Designing an antibody Fv against bacterial acyl carrier protein

The binder covers a mostly helical surface of bacterial acyl carrier protein, where acidic side chains lie among exposed hydrophobic ones. All structures and outcomes described here are computed, with effects on binding judged in silico from a model of the interface and never measured.

Target sequence: MTTTEKVCELILELKKKNISPADLKPEALLVDDLNLDSLDFTELMVLAEDAFAIQIPLEDTESLKTIGDAVEYFDKRLAG

Starting design: VH: EVKLQESGPSLVKPSQTLSLTCSVTGDSVTDNFWSWIRQFPGNRLEYMGFVLRRGATAYNPSLKSRISITRDTSKNQYYLDLNSVTTEDTAVYYCANIPFEYWGQGTTVTVSS VL: DIELTQSPATLSVTPGNSVSISCRASQSYVDIAGQQLFFWYQQKSHESPRLLIKYVSESLSGIPSRFSGSGSGTDFTLSINSVETEDLAVYFCQQRLGTPTTFGGGTKLEIK

The predicted pose of the binder on its target:
């Protein structure tokens, strides 16, 4: 699966009844568009660390505002 | 109303596995994040780990080689297994939800020969 | 790990006076929703911890108004205005800014 597909799959599992695949555009805002709260974001980061087999430093998460931001971040981490 | 209750042995020998149960009422064990926290003599609190709604786990790195958190949806329970215990694992063990609004009463576990 | 340093370790206070308990985090963090995941707990003797304050300053329902939280960055404070004898407890701060979540060492409030 692509990085985009993995990220979207995790978000759908977190919000399953409230979000459709069509809502998961690169420009979608995690908070304002997808309604992730602090607990949802914590769960997303834990699931992503497992899914991508990486550790995510706390300071790196502050800039992850959209799906596209997250995908770009994980692509960069996986390329190195 | 959500209620949590710890159960298990009060005395465990060194090198054995500490196994505890948290019984949940008023919520489904699959509908929340559930954690274990311990409190050492002298009041220090230590987060141990939790299980997510999907069953994945996240552990305190200091315990990662020894800890397992599992659940049984049919019994509405979740469990702590802590392997290879030493006297330094003597503590009061709590189960709690995340975001830590509901706590069990705690169960005292002593690790001694 | 984010370390939390609470001070003082013990406070003695006469009922009716006000106190402040300090907690300093080893680093700061604001989540994507703009919230600081910082919490205060009260633990009375032989009881489990009780959540008092969430998100730095939000009181839970049923918590007396004399309890309030404040702070930002790495410096956080629990304030108790006009302390009552029932406030005898140990108070803990907690951060959920990263994994693992951590607690402060506790502050014992004693009533003179």

Numbering is sequential along each chain. Binder residues are labelled VH or VL, and all others belong to the target. At the start, VH lies along the helix running from Ser38 to Asp50: VH Phe33 rests on Leu39 and Glu43, and VH Arg53 forms salt bridges with Asp40 and Glu43. The first VL loop covers the neighbouring surface around Val31, Ser38 and Leu58.

The first trial puts histidine in place of VH Arg54, glutamine in place of VL Tyr29 and tyrosine in place of VL Ile32. The arginine lies against Glu13, the tyrosine against Leu58 and Glu62, and the isoleucine against Leu30, Val31 and Phe41. The variant underperforms the starting design in silico. It has no reliable placement on the target, so its contacts cannot be read. Disturbing two hydrophobic contacts at once may be the cost, but no mutation can be singled out.

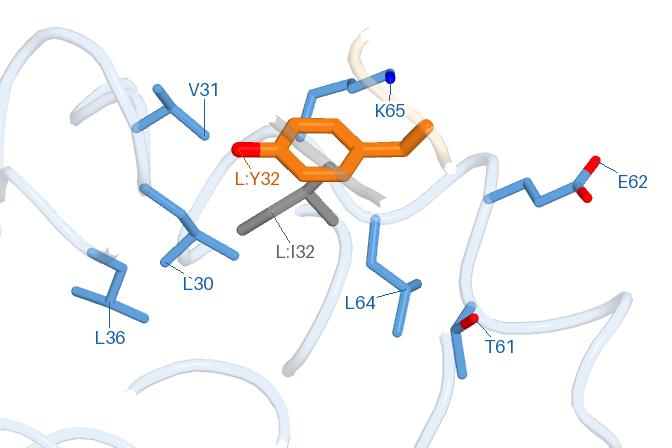
Tyrosine in place of VL Ile32, overlaid on the earlier pose near Leu30 and Val31, with the old side chain gray, the new one orange and target residues blue. These views use one predicted model apiece and draw its polar contacts as dashes; the text goes by what most predictions agree on, which may be fewer bonds.

Trial 2 introduces proline in place of VH Leu52, aspartate in place of VH Arg53 and glutamate in place of VL Asp31. These residues respectively cover Glu43, Val46 and Leu47, pair with Asp40 and Glu43, and hydrogen-bond to Ser38. The combination is predicted to weaken binding, and the modelled pose is uncertain. An aspartate facing two carboxylates would turn attraction into repulsion, although proline could also distort the loop.

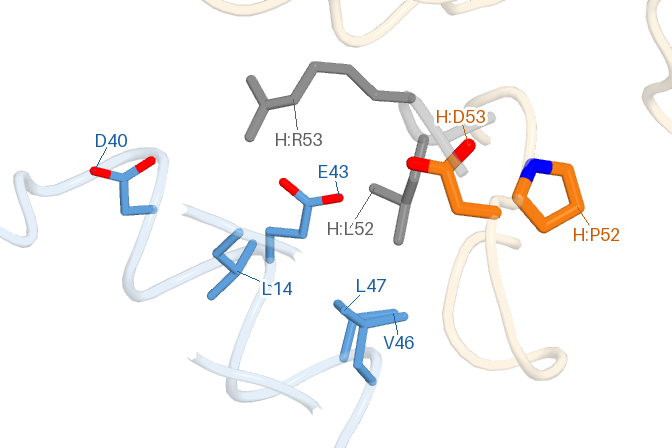
Aspartate in place of VH Arg53 and proline in place of VH Leu52, overlaid on the earlier pose beside Asp40, Glu43, Val46 and Leu47.

Trial 3 uses valine in place of VH Ile98 and arginine in place of both VL Ala33 and VL Gln35. The old residues only graze the target, the first at Leu39, the second at Val31 and Ser38, and the third at Ser38. This set is disfavored by the calculation. No dependable pose emerges to explain why, though adding positive charge near an acidic target is evidently not enough.

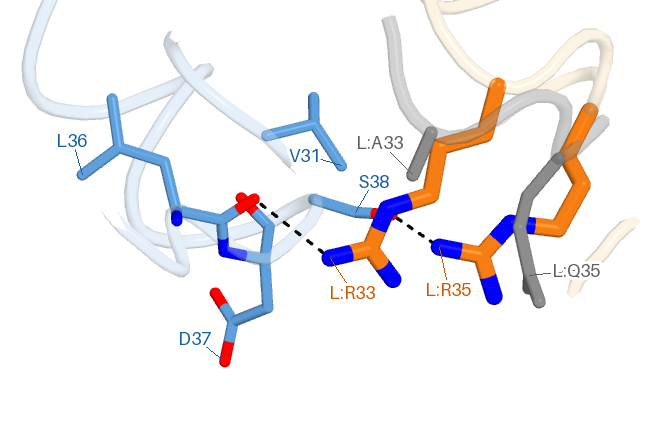
Arginine in place of VL Ala33 and VL Gln35, with Val31, Leu36, Asp37 and Ser38.

Trial 4 tests isoleucine in place of VL Thr101, which has no lasting contact with the target. The modelled interaction gets stronger, and this becomes the best design so far. The isoleucine does not engage the target either, while VH Arg54, on the other chain, gains contact with Leu47. Any effect is presumably indirect, and the contacts do not explain it.

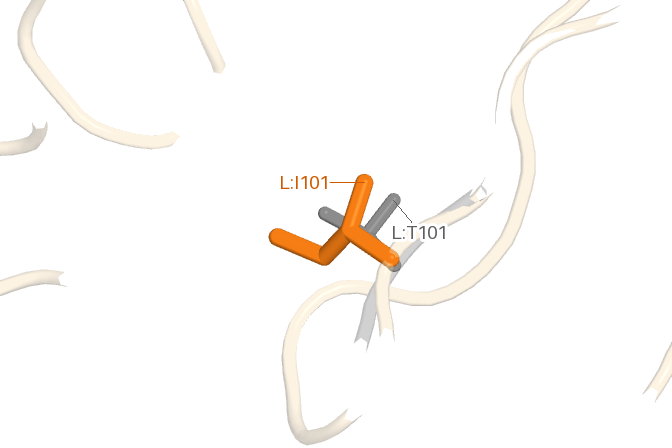
Isoleucine in place of VL Thr101, with no target residue near enough to be drawn.

On that background, trial 5 places tyrosine in place of VH Leu52, which sits on Glu43, Val46 and Leu47. The variant is expected to be a much weaker binder. The model cannot settle on a pose, suggesting that a large, rigid ring does not fit where leucine meets the helix.

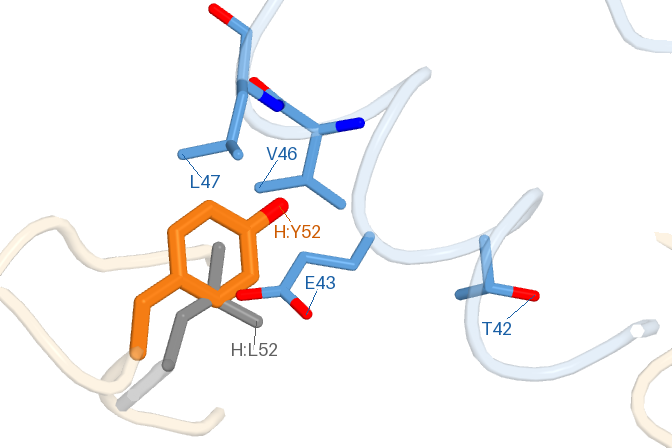
Tyrosine in place of VH Leu52, overlaid on the earlier pose next to Thr42, Glu43, Val46 and Leu47.

Trial 6 tries histidine in place of VL Asp31, the hydrogen-bond partner of Ser38. It underperforms the best design so far by a wide margin in silico, with no trustworthy pose. Histidine removes a charge and adds bulk. Since the glutamate in trial 2 also belonged to a disfavored variant, limited room is a plausible reason.

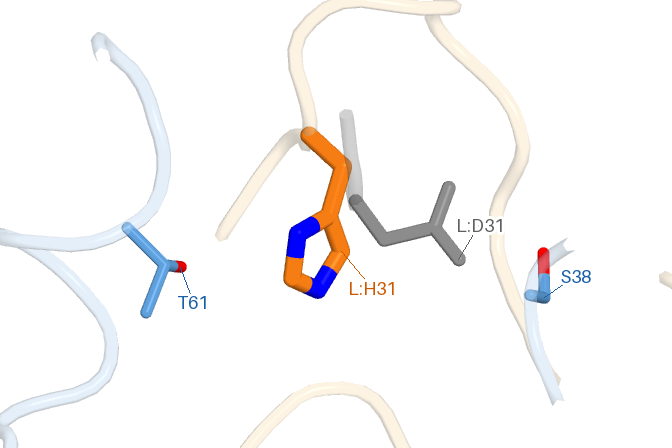
Histidine in place of VL Asp31, overlaid on the earlier pose near Ser38 and Thr61.

Trial 7 combines tryptophan in place of VH Phe33, which touches Leu39 and Glu43, with isoleucine in place of VH Leu52, over Glu43, Val46 and Leu47. Predicted binding is essentially unchanged, and the pair is not kept. Isoleucine retains the leucine's partners, while tryptophan trades Leu39 for Thr42. Nearby, VH Ala56 meets Asp50, and VH Arg54 hydrogen-bonds to the Glu13 backbone but approaches the like charge of Lys16. These conservative mutations seem tolerated together, perhaps with gains and losses cancelling.

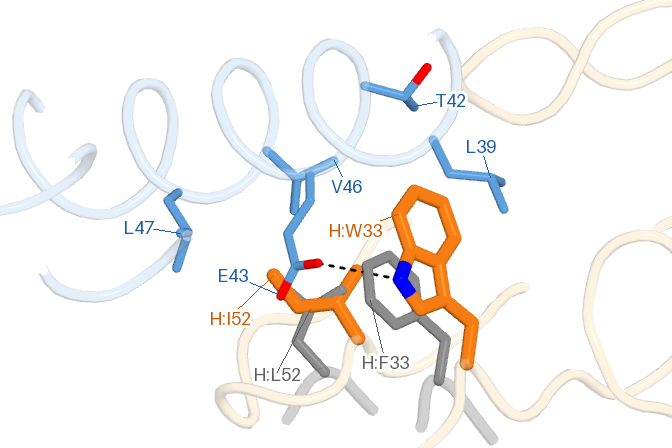
Tryptophan in place of VH Phe33 and isoleucine in place of VH Leu52, with Leu39, Thr42, Glu43, Val46 and Leu47.

Trial 8 has arginine in place of VH Leu52 and isoleucine in place of VH Ala58. Both old residues touch Val46, and the leucine also meets Glu43 and Leu47. The calculation strongly disfavors the pair and leaves its position on the target unresolved. Two larger side chains may crowd Val46, and a charge suits that hydrophobic spot poorly, but their effects cannot be separated.

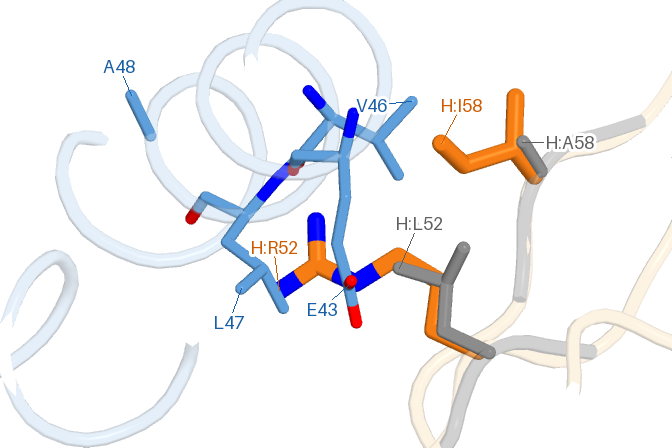
Arginine in place of VH Leu52 and isoleucine in place of VH Ala58, overlaid on the earlier pose by Glu43, Val46 and Leu47.

Trial 9 puts leucine in place of VH Arg54, which by now lies against Glu13 and Leu47 and forms a salt bridge with Glu13. The mutation is predicted to strengthen binding and is carried forward. Leucine keeps both neighbours, adds Leu14, and gains a backbone hydrogen bond to Glu43. Filling the hydrophobic space between Leu14 and Leu47 appears to be worth more than an exposed salt bridge, which must compete with water.

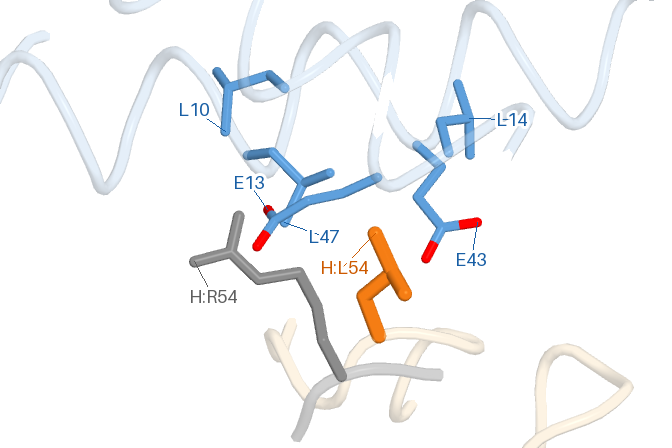
Leucine in place of VH Arg54, among Leu10, Glu13, Leu14, Glu43 and Leu47.

Trial 10 tests tyrosine in place of VH Leu52 in this new setting, where the old residue touches Glu43 and Val46. The modelled interaction gets much weaker, and again no clear pose is found. The same result on two backgrounds supports the idea that the ring is too bulky here.

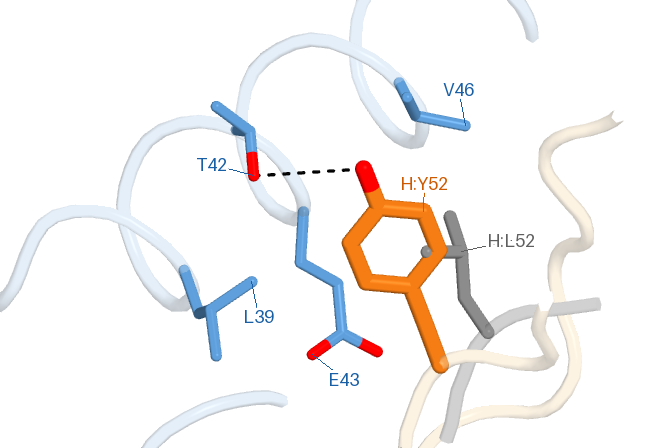
Tyrosine in place of VH Leu52, beside Leu39, Thr42, Glu43 and Val46.

Trial 11 pairs tyrosine in place of VH Leu54 with phenylalanine in place of VL Tyr29. The leucine sits among Glu13, Leu14 and Leu47 with its backbone bonded to Glu43, and VL Tyr29 rests on Leu58. The variant falls far below the best design so far in silico and cannot be placed reliably. A ring at VH position 54 is the larger change in shape, but the hydroxyl lost from VL could matter too.

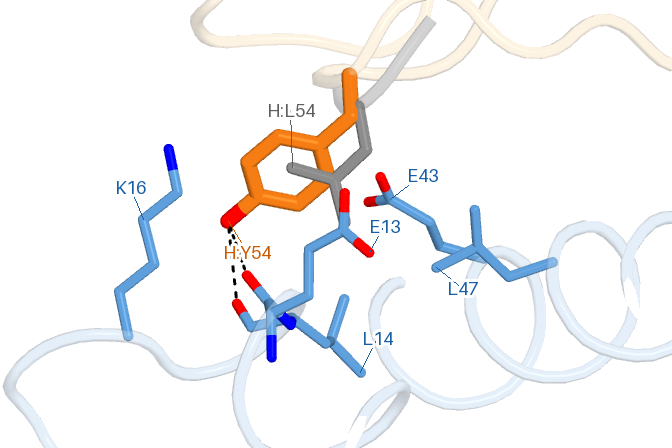
Tyrosine in place of VH Leu54, with Glu13, Leu14, Lys16, Glu43 and Leu47.

Trial 12 brings serine in place of VH Asp31, lysine in place of VH Ala56 and valine in place of VH Ile98. The aspartate makes no stable contact, the alanine skims Val46, Leu47 and Asp50, and the isoleucine brushes Leu39. This variant is expected to be a stronger binder, and all three mutations are kept. Lysine now lies against Asp50 and forms a salt bridge with it, while serine stays off the target and valine still only brushes Leu39. The ion pair is the most visible explanation, though shedding a negative charge may also help against an acidic target, and neither is tested alone.

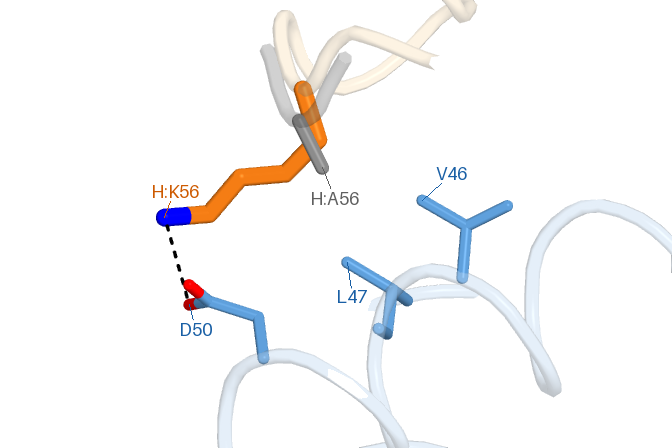
Lysine in place of VH Ala56, with Val46, Leu47 and Asp50.

Trial 13 uses isoleucine in place of VL Arg96, which leans on Leu58. The calculation disfavors it. The isoleucine loses steady contact with the target, although VL Asp31 and VL Leu37 settle against Ser38. Arginine's reach, and perhaps its charge, seems to matter more here than a hydrophobic match to Leu58.

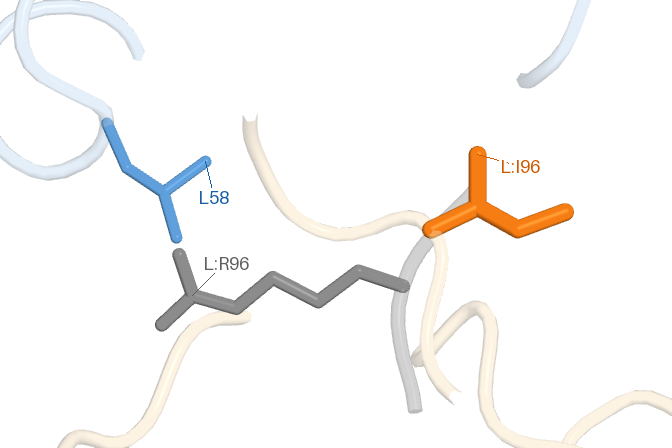
Isoleucine in place of VL Arg96, with Leu58.

Trial 14 combines arginine in place of VL Ala33, which lightly touches Val31 and Ser38, with alanine in place of VL Leu97, in marginal contact with Ser38, Leu39 and Thr42. The pair outperforms the best design so far in silico and is adopted. Arginine lies across Val31 and Asp37 and hydrogen-bonds to the backbone of Asn35 and Leu36, while alanine just reaches Leu58. Elsewhere, VH Lys56 gains Val46, VL Arg96 leaves Leu58, and VL Asp31 loses its hydrogen bond to Ser38 but rests against that residue, as does VL Leu37.

The arginine plausibly anchors the target loop, and the smaller alanine may let the surfaces settle, so credit cannot be divided. Two mutations from trial 3 have now appeared in favored designs. That casts suspicion on the remaining one, arginine in place of VL Gln35, although the backgrounds differ.

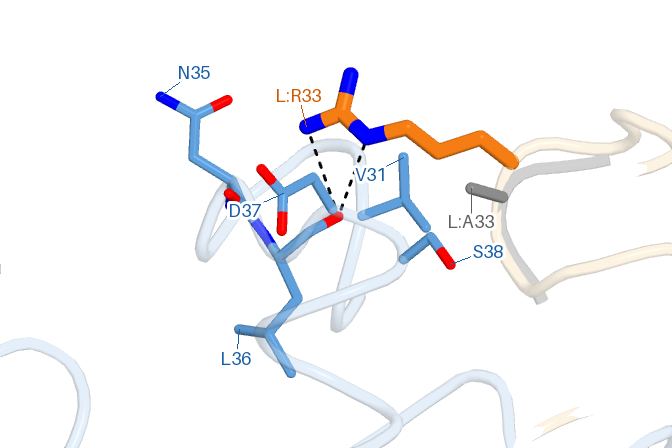
Arginine in place of VL Ala33, with Val31, Asn35, Leu36, Asp37 and Ser38.

Trial 15 puts phenylalanine in place of VH Leu54, which contacts Glu13, Leu14, Glu43 and Leu47, and tyrosine in place of VL Asp31, which rests on Ser38. The pair is predicted to weaken binding greatly and yields no credible pose. Either ring could be responsible, since every variant with an aromatic residue at either position has been disfavored.

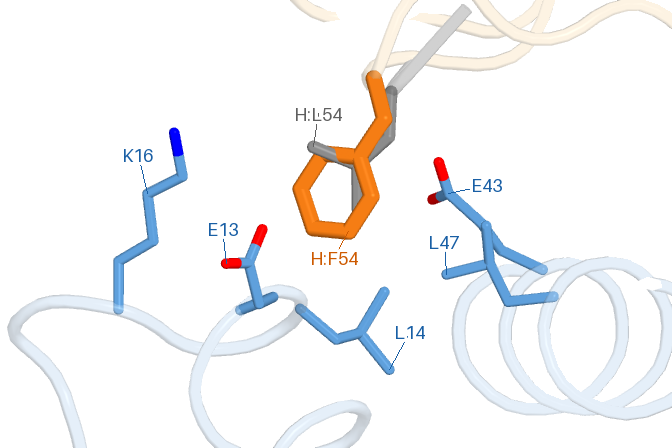
Phenylalanine in place of VH Leu54, with Glu13, Leu14, Lys16, Glu43 and Leu47.

The best design overall comes from trial 14. It carries VH Ser31, Leu54, Lys56 and Val98, together with VL Arg33, Ala97 and Ile101. Its interface is modelled with confidence, and it is expected to be a much stronger binder than the starting design.

Final design: VH: EVKLQESGPSLVKPSQTLSLTCSVTGDSVTSNFWSWIRQFPGNRLEYMGFVLRLGKTAYNPSLKSRISITRDTSKNQYYLDLNSVTTEDTAVYYCANVPFEYWGQGTTVTVSS VL: DIELTQSPATLSVTPGNSVSISCRASQSYVDIRGQQLFFWYQQKSHESPRLLIKYVSESLSGIPSRFSGSGSGTDFTLSINSVETEDLAVYFCQQRAGTPITFGGGTKLEIK

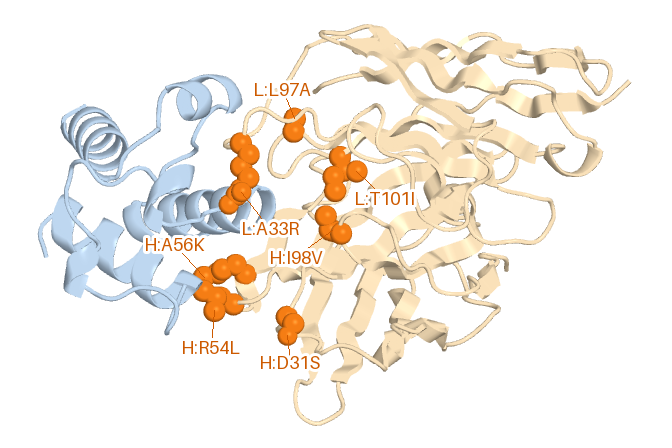
The whole final complex, with the target pale blue, the binder pale orange and side chains that differ from the start as orange spheres.

Against this target, the predictions favor medium-sized aliphatic side chains on the hydrophobic parts of the helices: leucine, or possibly isoleucine, at VH 52 over Val46, and leucine at VH 54 against Leu14 and Leu47. The best design also retains an aromatic residue at VH 33 over Leu39, Thr42 and Glu43, along with VL Tyr29 on Leu58 and VL Ile32 on Leu30, Val31 and Phe41, though none of these is tested alone.

Long basic side chains are favored where they reach a specific partner. VH Arg53 pairs with Asp40 and Glu43, VH Lys56 pairs with Asp50, VL Arg33 bonds to the backbone of Asn35 and Leu36, and VL Arg96 hydrogen-bonds to Ser38 and Thr42 in the final model. The clearest mutations to avoid are tyrosine at VH 52, histidine at VL 31 and isoleucine at VL 96. Evidence from combined mutations also argues against rings at VH 54, proline or arginine at VH 52, an acid at VH 53, and anything larger than aspartate at VL 31.